Designing a minibinder for a Rhizobium helix-turn-helix protein

The target, from a Rhizobium helix-turn-helix domain-containing protein: MRDPLYTAVGEAIRRKREARALSQAALAKRVNLSRTSITNIESGTQALPLHNFLAIAEALSAEPAELLPNTREETRRPVKSSNSPWFEELLGKLGSEPGRDS

The starting binder, with 75 residues and three helices: MSEKTKAEISIAYSMLDFLREQVEKGRNVERSLKQLRRDLERIMKKVAKEDGELAREMYREFKEFFDEFEKRMKQ

Predicted structure:
Amino acid sequence: MRDPLYTAVGEAIRRKREARALSQAALAKRVNLSRTSITNIESGTQALPLHNFLAIAEALSAEPAELLPNTREETRRPVKSSNSPWFEELLGKLGSEPGRDS
Amino acid sequence: MSEKTKAEISIAYSMLDFLREQVEKGRNVERSLKQLRRDLERIMKKVAKEDGELAREMYREFKEFFDEFEKRMKQ
């Protein structure tokens, strides 16, 4: 039973890699992962830590948002992605507080 | 805080929002939610080195959030 996030992210990674004419081995080399890991990531069968996700996006010259799923539009999430006030408030504190001097 | 850490938090937020939608559809999100919890814990440790109050606030919010996720997945 495949995880829906990793299935969607894996498909996006594969599409972007193929658009760049990169082999799985070439991508793996760029991000210091095995080719088998890239295969599993693209199929959605291997967990994908955030630091590897970011490295893959960088290697593909893709904005991370391009590799994330959405329900209607690829870029819609940041504007209206949360109806949870606590999470938006948390992100505001992290993004709007310049280095907290406490 | 580094731009990389801000980016990781933003991406984690987007992933959590997607997972919430998947849980509402009855999908199993256990694997990605578990990994995302690990990622956020690592990020909170980085934040704690710079701002202990913010890190404690993040921990409280994330704990409540993940507890609610687990309750909803059992419905």

The site centres on the target's hydrophobic L5, L50, F53, L54 and L68, which meet the binder's first helix. The second helix lies against the target's D3, Y6, P49 and L50, and the third reaches the target's W86 and L90. All structures and effects on binding here are computed predictions, not laboratory measurements.

Each mutant is built on the best design so far and compared with it, and its replacements are kept only if it does better. Replaced residues are always the binder's.

Q: The binder's M58 rests against the target's L90, while its E53 and R72 have no steady contact. So if I introduce E53→V + M58→L + R72→E, does predicted binding go down?

A: No, it holds steady. L58 still meets the target's L90, and the other two positions still make no lasting contact. Leucine appears to do the same hydrophobic job as methionine.

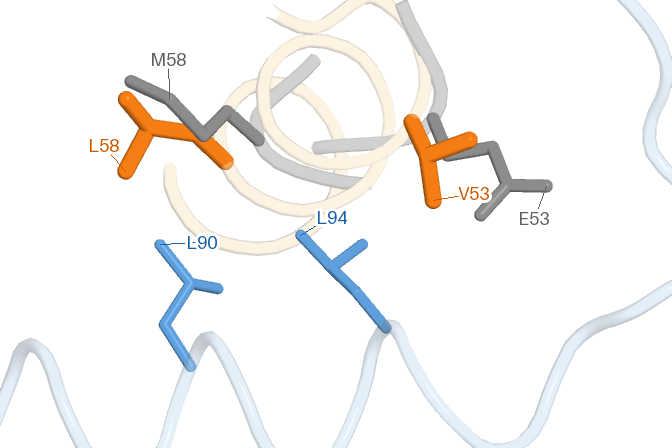
M58→L and E53→V near the target's L90 and L94, with the old binder overlaid on the new pose, old side chains gray, new ones orange and target residues blue. Only one of the repeated predictions is pictured each time, with dashes for its possible hydrogen bonds; a bond that most other predictions lack is treated as absent in the text.

Q: I11, in the first helix, nestles among the target's L50, F53, L54, P64 and L68. Predicted gain, loss or no change from I11→R?

A: A large loss. The binder can no longer be placed on the target with confidence. A long, charged side chain probably cannot settle in this hydrophobic pocket, which offers little to make up for the water it would shed.

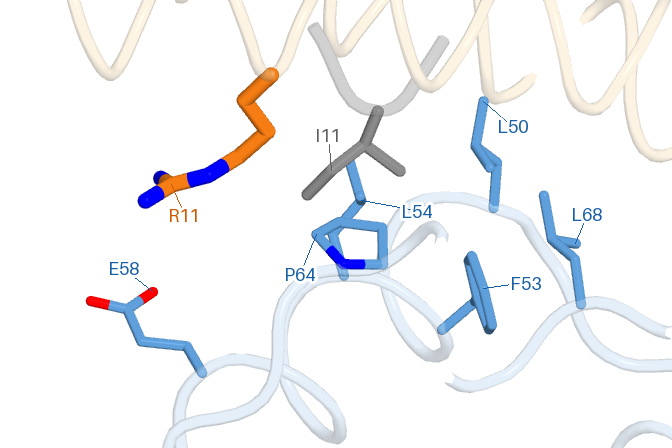
I11→R with the target's L50, F53, L54, P64 and L68.

Q: The binder's Y13 touches the target's S82 and F87, its loop residue D51 has no steady partner, and its F62 touches the target's W86 and L90. Does Y13→F + D51→W + F62→Y make the modelled association less stable?

A: Yes, it becomes less stable. The binder shifts, and W51 reaches the target's L90 and L94, but F13 only grazes the target's F87 and Y62 loses steady contact. No single replacement can be blamed.

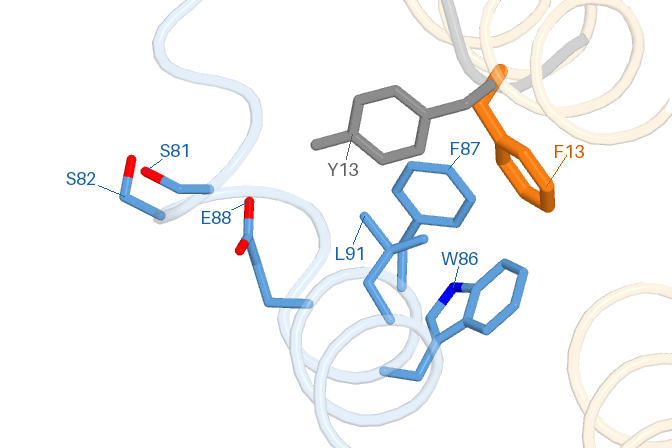
Y13→F with the target's S82, W86, F87 and L91.

Q: Take Y13 alone, with its ring against the target's S82 and F87. If I introduce Y13→D, does predicted binding go down?

A: No, it holds steady. In a shifted pose, D13 still touches the target's F87. Since a small acid can stand in for tyrosine, the ring seems to contribute little.

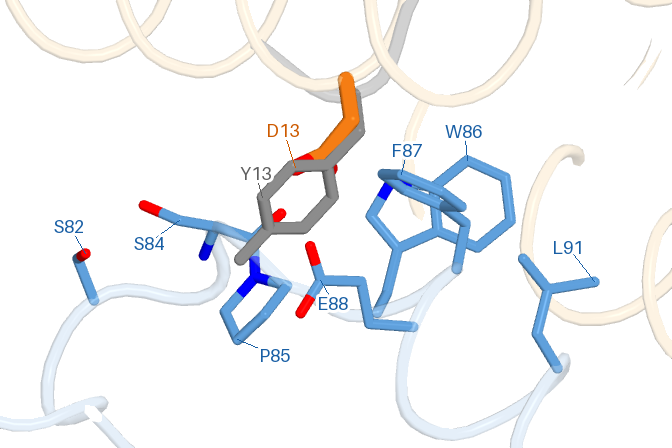
Y13→D with the target's S82, W86 and F87.

Q: The binder's E21 touches the target's T71, and its E53 has no steady contact. S32, in the second helix, hydrogen-bonds to the target's D3 through both backbone and side chain and sits against the target's L5 and Y6. Predicted gain, loss or no change from E21→L + S32→W + E53→S?

A: A large loss, with no reliable binding arrangement. S32→W is the likeliest cause, though it is not isolated: tryptophan removes the bonding hydroxyl and puts a bulky ring where a small residue fitted.

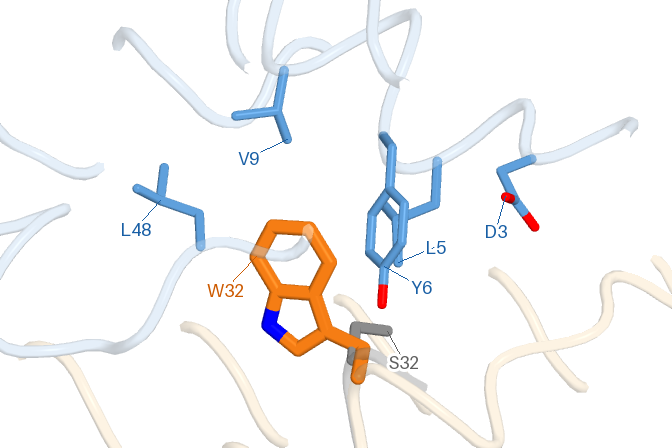
S32→W with the target's D3, L5 and Y6.

Q: I11 fills the pocket around the target's F53, loop residue N28 brushes the target's M1, D3 and P4, and the binder's L54 touches the target's L94. Does I11→L + N28→I + L54→Y make the modelled association less stable?

A: No, stability is about the same. The pose moves, and L11 keeps the pocket contacts except the target's P64. I28 stays marginal and Y54 has no steady partner. The pocket apparently accepts another aliphatic shape.

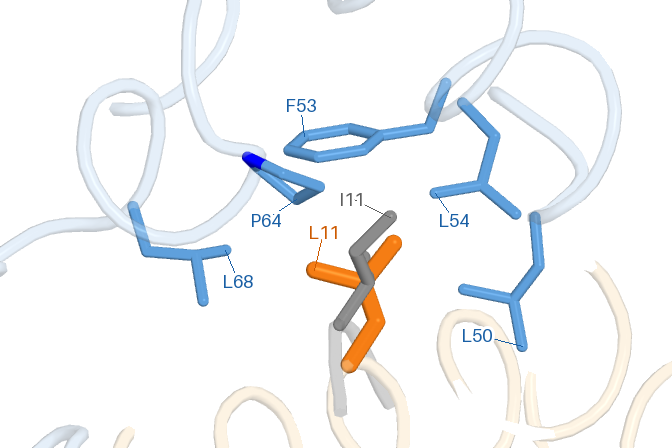
I11→L with the target's L50, F53, L54, P64 and L68, the old binder overlaid on the new pose.

Q: E64, in the third helix, has no lasting contact with the target. If I introduce E64→A, does predicted binding go down?

A: No, it holds steady. A64 makes no lasting contact either, and alanine suits a helix, so there is probably little to disturb.

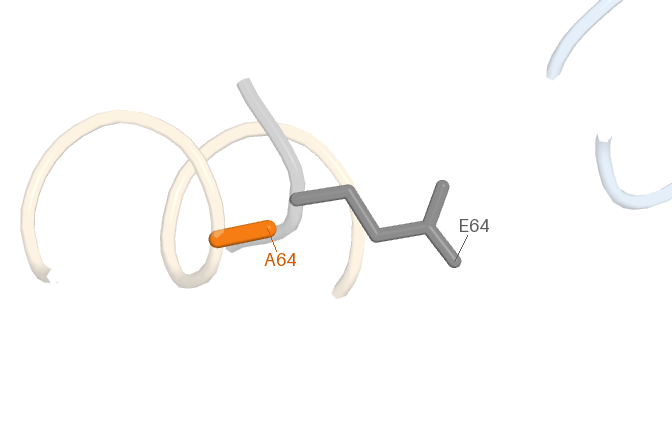
E64→A, with no target residue near enough to draw.

Q: The binder's F18 lies against the target's P4, L5 and P69, its Q35 against the target's P49, and its E61 against the target's W86. Predicted gain, loss or no change from F18→L + Q35→F + E61→F?

A: A large loss. L18 keeps only the target's P69, F35 moves to the target's A47, and F61 stays on the target's W86. The binder shifts and its R31 leaves the target's D3. Losing an aromatic ring beside prolines may matter, but the replacements cannot be separated.

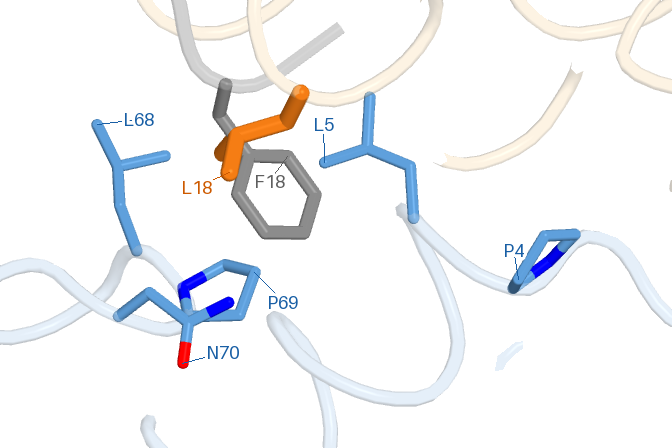
F18→L with the target's P4, L5 and P69.

Q: F62, in the third helix, meets the target's W86 and L90. Does F62→W make the modelled association less stable?

A: No, stability is about the same. The pose changes and W62 has no steady contact, which suggests that the original contacts here are dispensable.

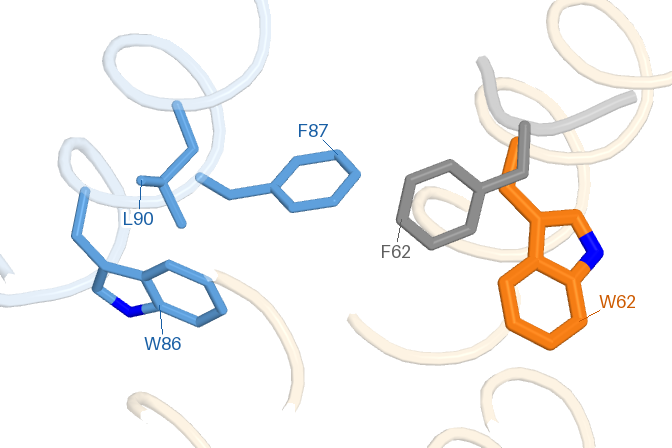
F62→W with the target's W86, F87 and L90.

Q: The binder's M1 and K6 have no steady partners. D39, in the second helix, sits against the target's P49 and L50 and hydrogen-bonds to the backbone of that leucine. If I introduce M1→F + K6→R + D39→E, does predicted binding go down?

A: Yes, it drops sharply. F1 and R6 both reach the target's L94, R6 with a hydrogen bond to its backbone. E39 stays in contact but loses its hydrogen bond, while the binder's R31 and Q35 leave the target's D3 and P49. Glutamate may be too long for that bond, though the other replacements could contribute.

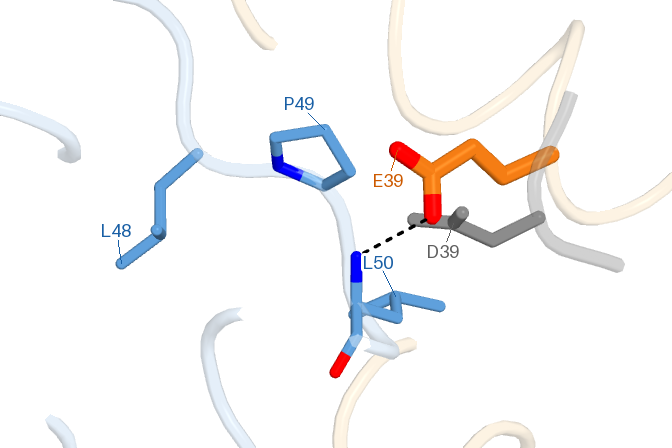
D39→E with the target's L48, P49 and L50.

Q: Now take D39 alone, bonded to the backbone of the target's L50. Predicted gain, loss or no change from D39→L?

A: A large loss, and the complex has no dependable pose. Leucine is close to aspartate in size but cannot accept a hydrogen bond. Together with the glutamate mutant, this suggests a need for an acceptor at just the right reach.

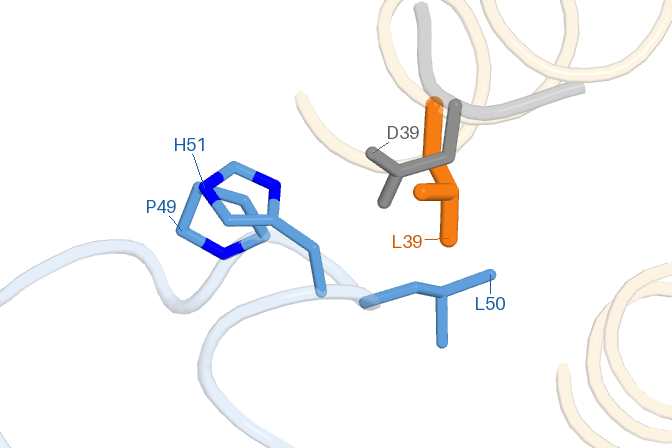
D39→L overlaid on the earlier design's pose, with the target's P49, L50 and H51.

Q: I11 occupies the hydrophobic pocket, nearby S14 only grazes the target's L68, and E64 has no steady contact. Does I11→V + S14→K + E64→A make the modelled association less stable?

A: No, it becomes more stable, and this mutant is now the best design so far. In an adjusted pose, V11 touches the target's L50, F53 and P64, while K14 lies against the target's L68, plausibly using its hydrocarbon stem. A64 still makes no contact and changed little alone, so the gain probably comes from V11, K14 or both.

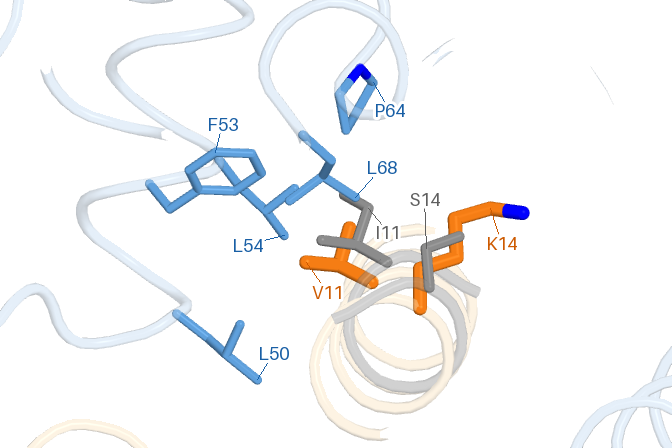
I11→V and S14→K with the target's L50, F53, L54, P64 and L68.

Q: In this design, F62 no longer has a steady target contact. If I introduce F62→N, does predicted binding go down?

A: No, it holds steady. N62 brushes the target's W86. As the pose shifts, the binder's E8 gains the target's L50 and its Y13 gains the target's W86, while its L36 leaves the target's L50. Position 62 seems not to need a ring.

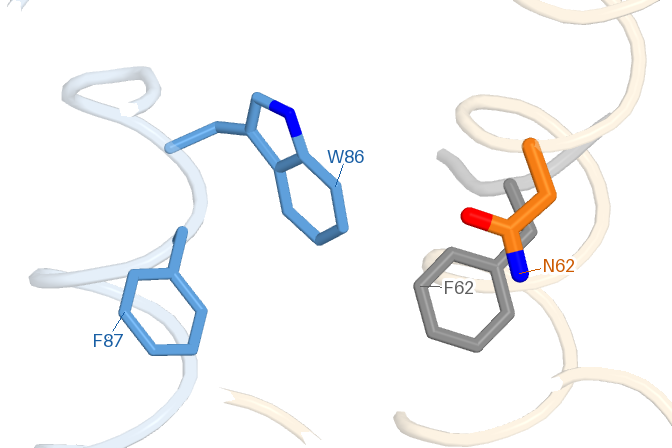
F62→N with the target's W86 and F87.

Q: F18, in the first helix, covers the target's P4, L5 and P69. Predicted gain, loss or no change from F18→W?

A: No change. W18 keeps those contacts in a shifted pose and adds the target's T71. The surface seems to accept either aromatic ring without rewarding extra size.

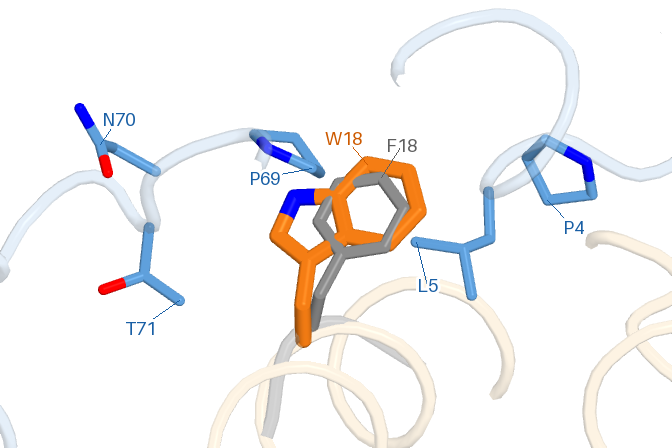
F18→W with the target's P4, L5, P69 and T71.

Q: The binder's I9, D17 and F62 all lack steady target contacts. Does I9→Q + D17→E + F62→L make the modelled association less stable?

A: Yes, it becomes less stable. Q9 and E17 still have no partners. The pose moves, bringing the binder's L62 and M58 onto the target's L94 and taking its L36 off the target's L50. That last contact also disappeared harmlessly with F62→N, so the contacts do not explain the decline.

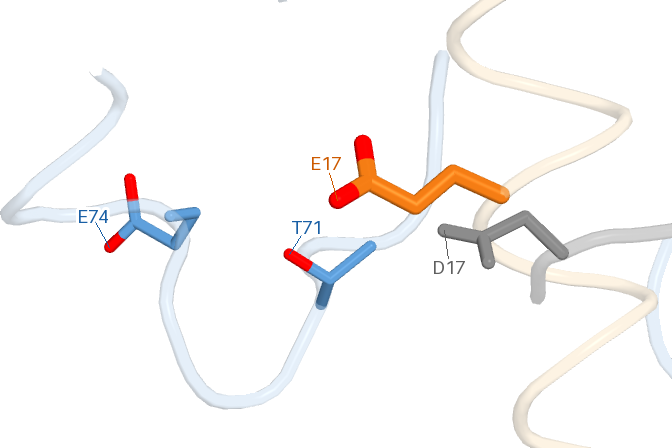
D17→E with the target's T71 and E74.

Q: M1, at the binder's tip, has no lasting contact. If I introduce M1→V, does predicted binding go down?

A: Yes, it drops. V1 grazes the target's L94, the pose shifts, and the binder's Y13 meets the target's W86. These changes offer no clear reason for the loss.

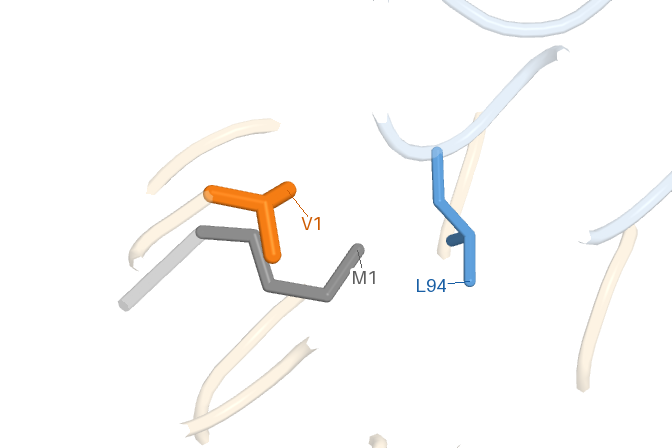
M1→V with the target's L94.

Q: The binder's I9 has no steady partner, its V11 touches the target's L50, F53 and P64, and its R31 touches the target's D3. Predicted gain, loss or no change from I9→L + V11→K + R31→E?

A: Loss. L9 reaches the target's L94, but K11 keeps only the target's P64, and E31 merely brushes the target's D3 and Y6. The binder shifts and its L36 leaves the target's L50. A charge in the hydrophobic pocket and an acid beside the target's aspartate are both plausible causes.

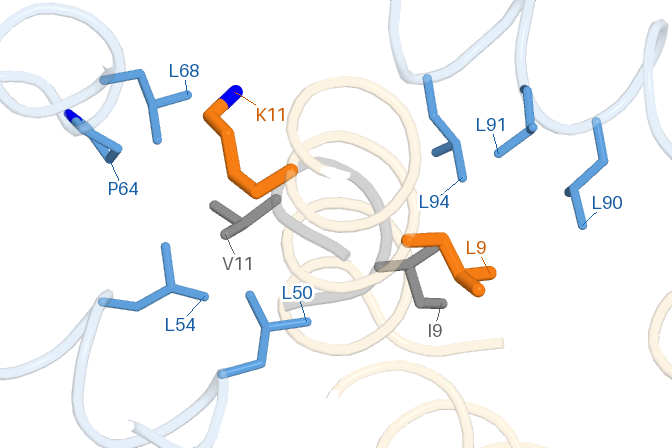
V11→K and I9→L with the target's L50, P64, L68 and L94.

Q: F65, in the third helix, has no steady target contact. Does F65→L make the modelled association less stable?

A: No, it becomes more stable, making this the best design so far. The pose adjusts, L65 settles against the target's W86 and L90, and the binder's R20 also reaches that tryptophan. The smaller hydrophobic side chain may let this target helix fit more closely.

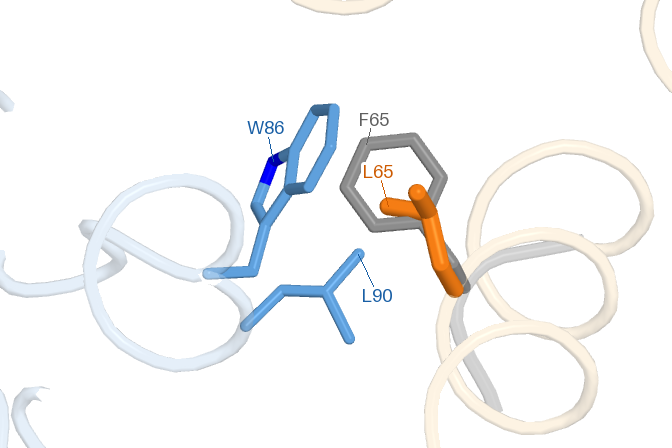
F65→L with the target's W86 and L90, the old binder overlaid on the new pose.

Q: The binder's A7 grazes the target's L54, its Y13 now touches the target's L91, and its loop residue R27 grazes the target's P4. If I introduce A7→L + Y13→K + R27→E, does predicted binding go down?

A: No, it holds steady. L7 meets the target's L54 and P64, K13 meets the target's L91 and L94, and E27 stays marginal. The binder's R20 leaves the target's W86, so gains and losses may cancel.

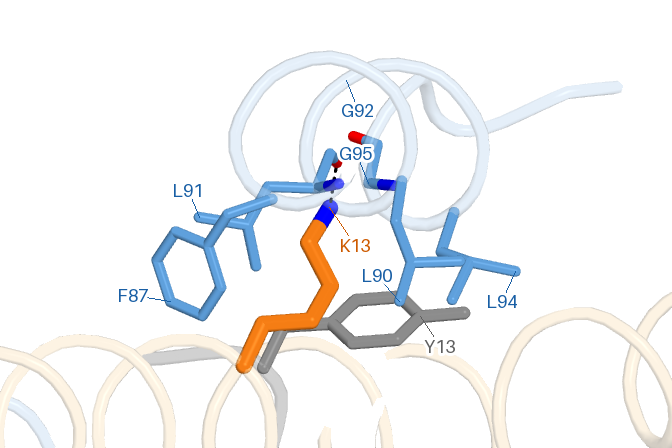
Y13→K with the target's F87, L91 and L94.

The best design overall carries I11→V + S14→K + E64→A + F65→L. It is predicted to bind better than the starting binder, with a confidently modelled interface.

Its sequence: MSEKTKAEISVAYKMLDFLREQVEKGRNVERSLKQLRRDLERIMKKVAKEDGELAREMYREFKALFDEFEKRMKQ

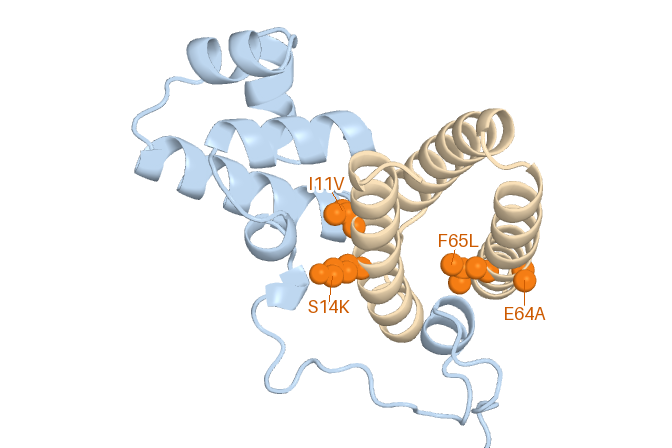
The final complex, with the target pale blue, the binder pale orange and side chains that differ from the start as orange spheres.

What does this target want from a binder? The predictions favor a hydrophobic face on the first helix. Binder position 11 suits valine, isoleucine or leucine in the pocket around the target's L50, F53 and P64, and position 18 suits an aromatic ring over the target's P4, L5 and P69. The binder's M15, never varied, lies between them, and its K14 covers the target's L68, though its separate contribution is unknown.

On the second helix, the predictions favor short polar residues: D39 to bond with the backbone of the target's L50, and probably S32 to bond with the target's D3. On the third, they favor leucine over phenylalanine at 65, against the target's W86 and L90. Binder positions 13, 62 and 64 tolerate quite different side chains.

The predictions argue against a positive charge at 11 and against losing the hydrogen bond at 39. Less certainly, they discourage bulk at 32, a smaller residue at 18 and an acid at 31. Extra contacts alone are no guide, since those added at the target's L94 never come with a predicted gain.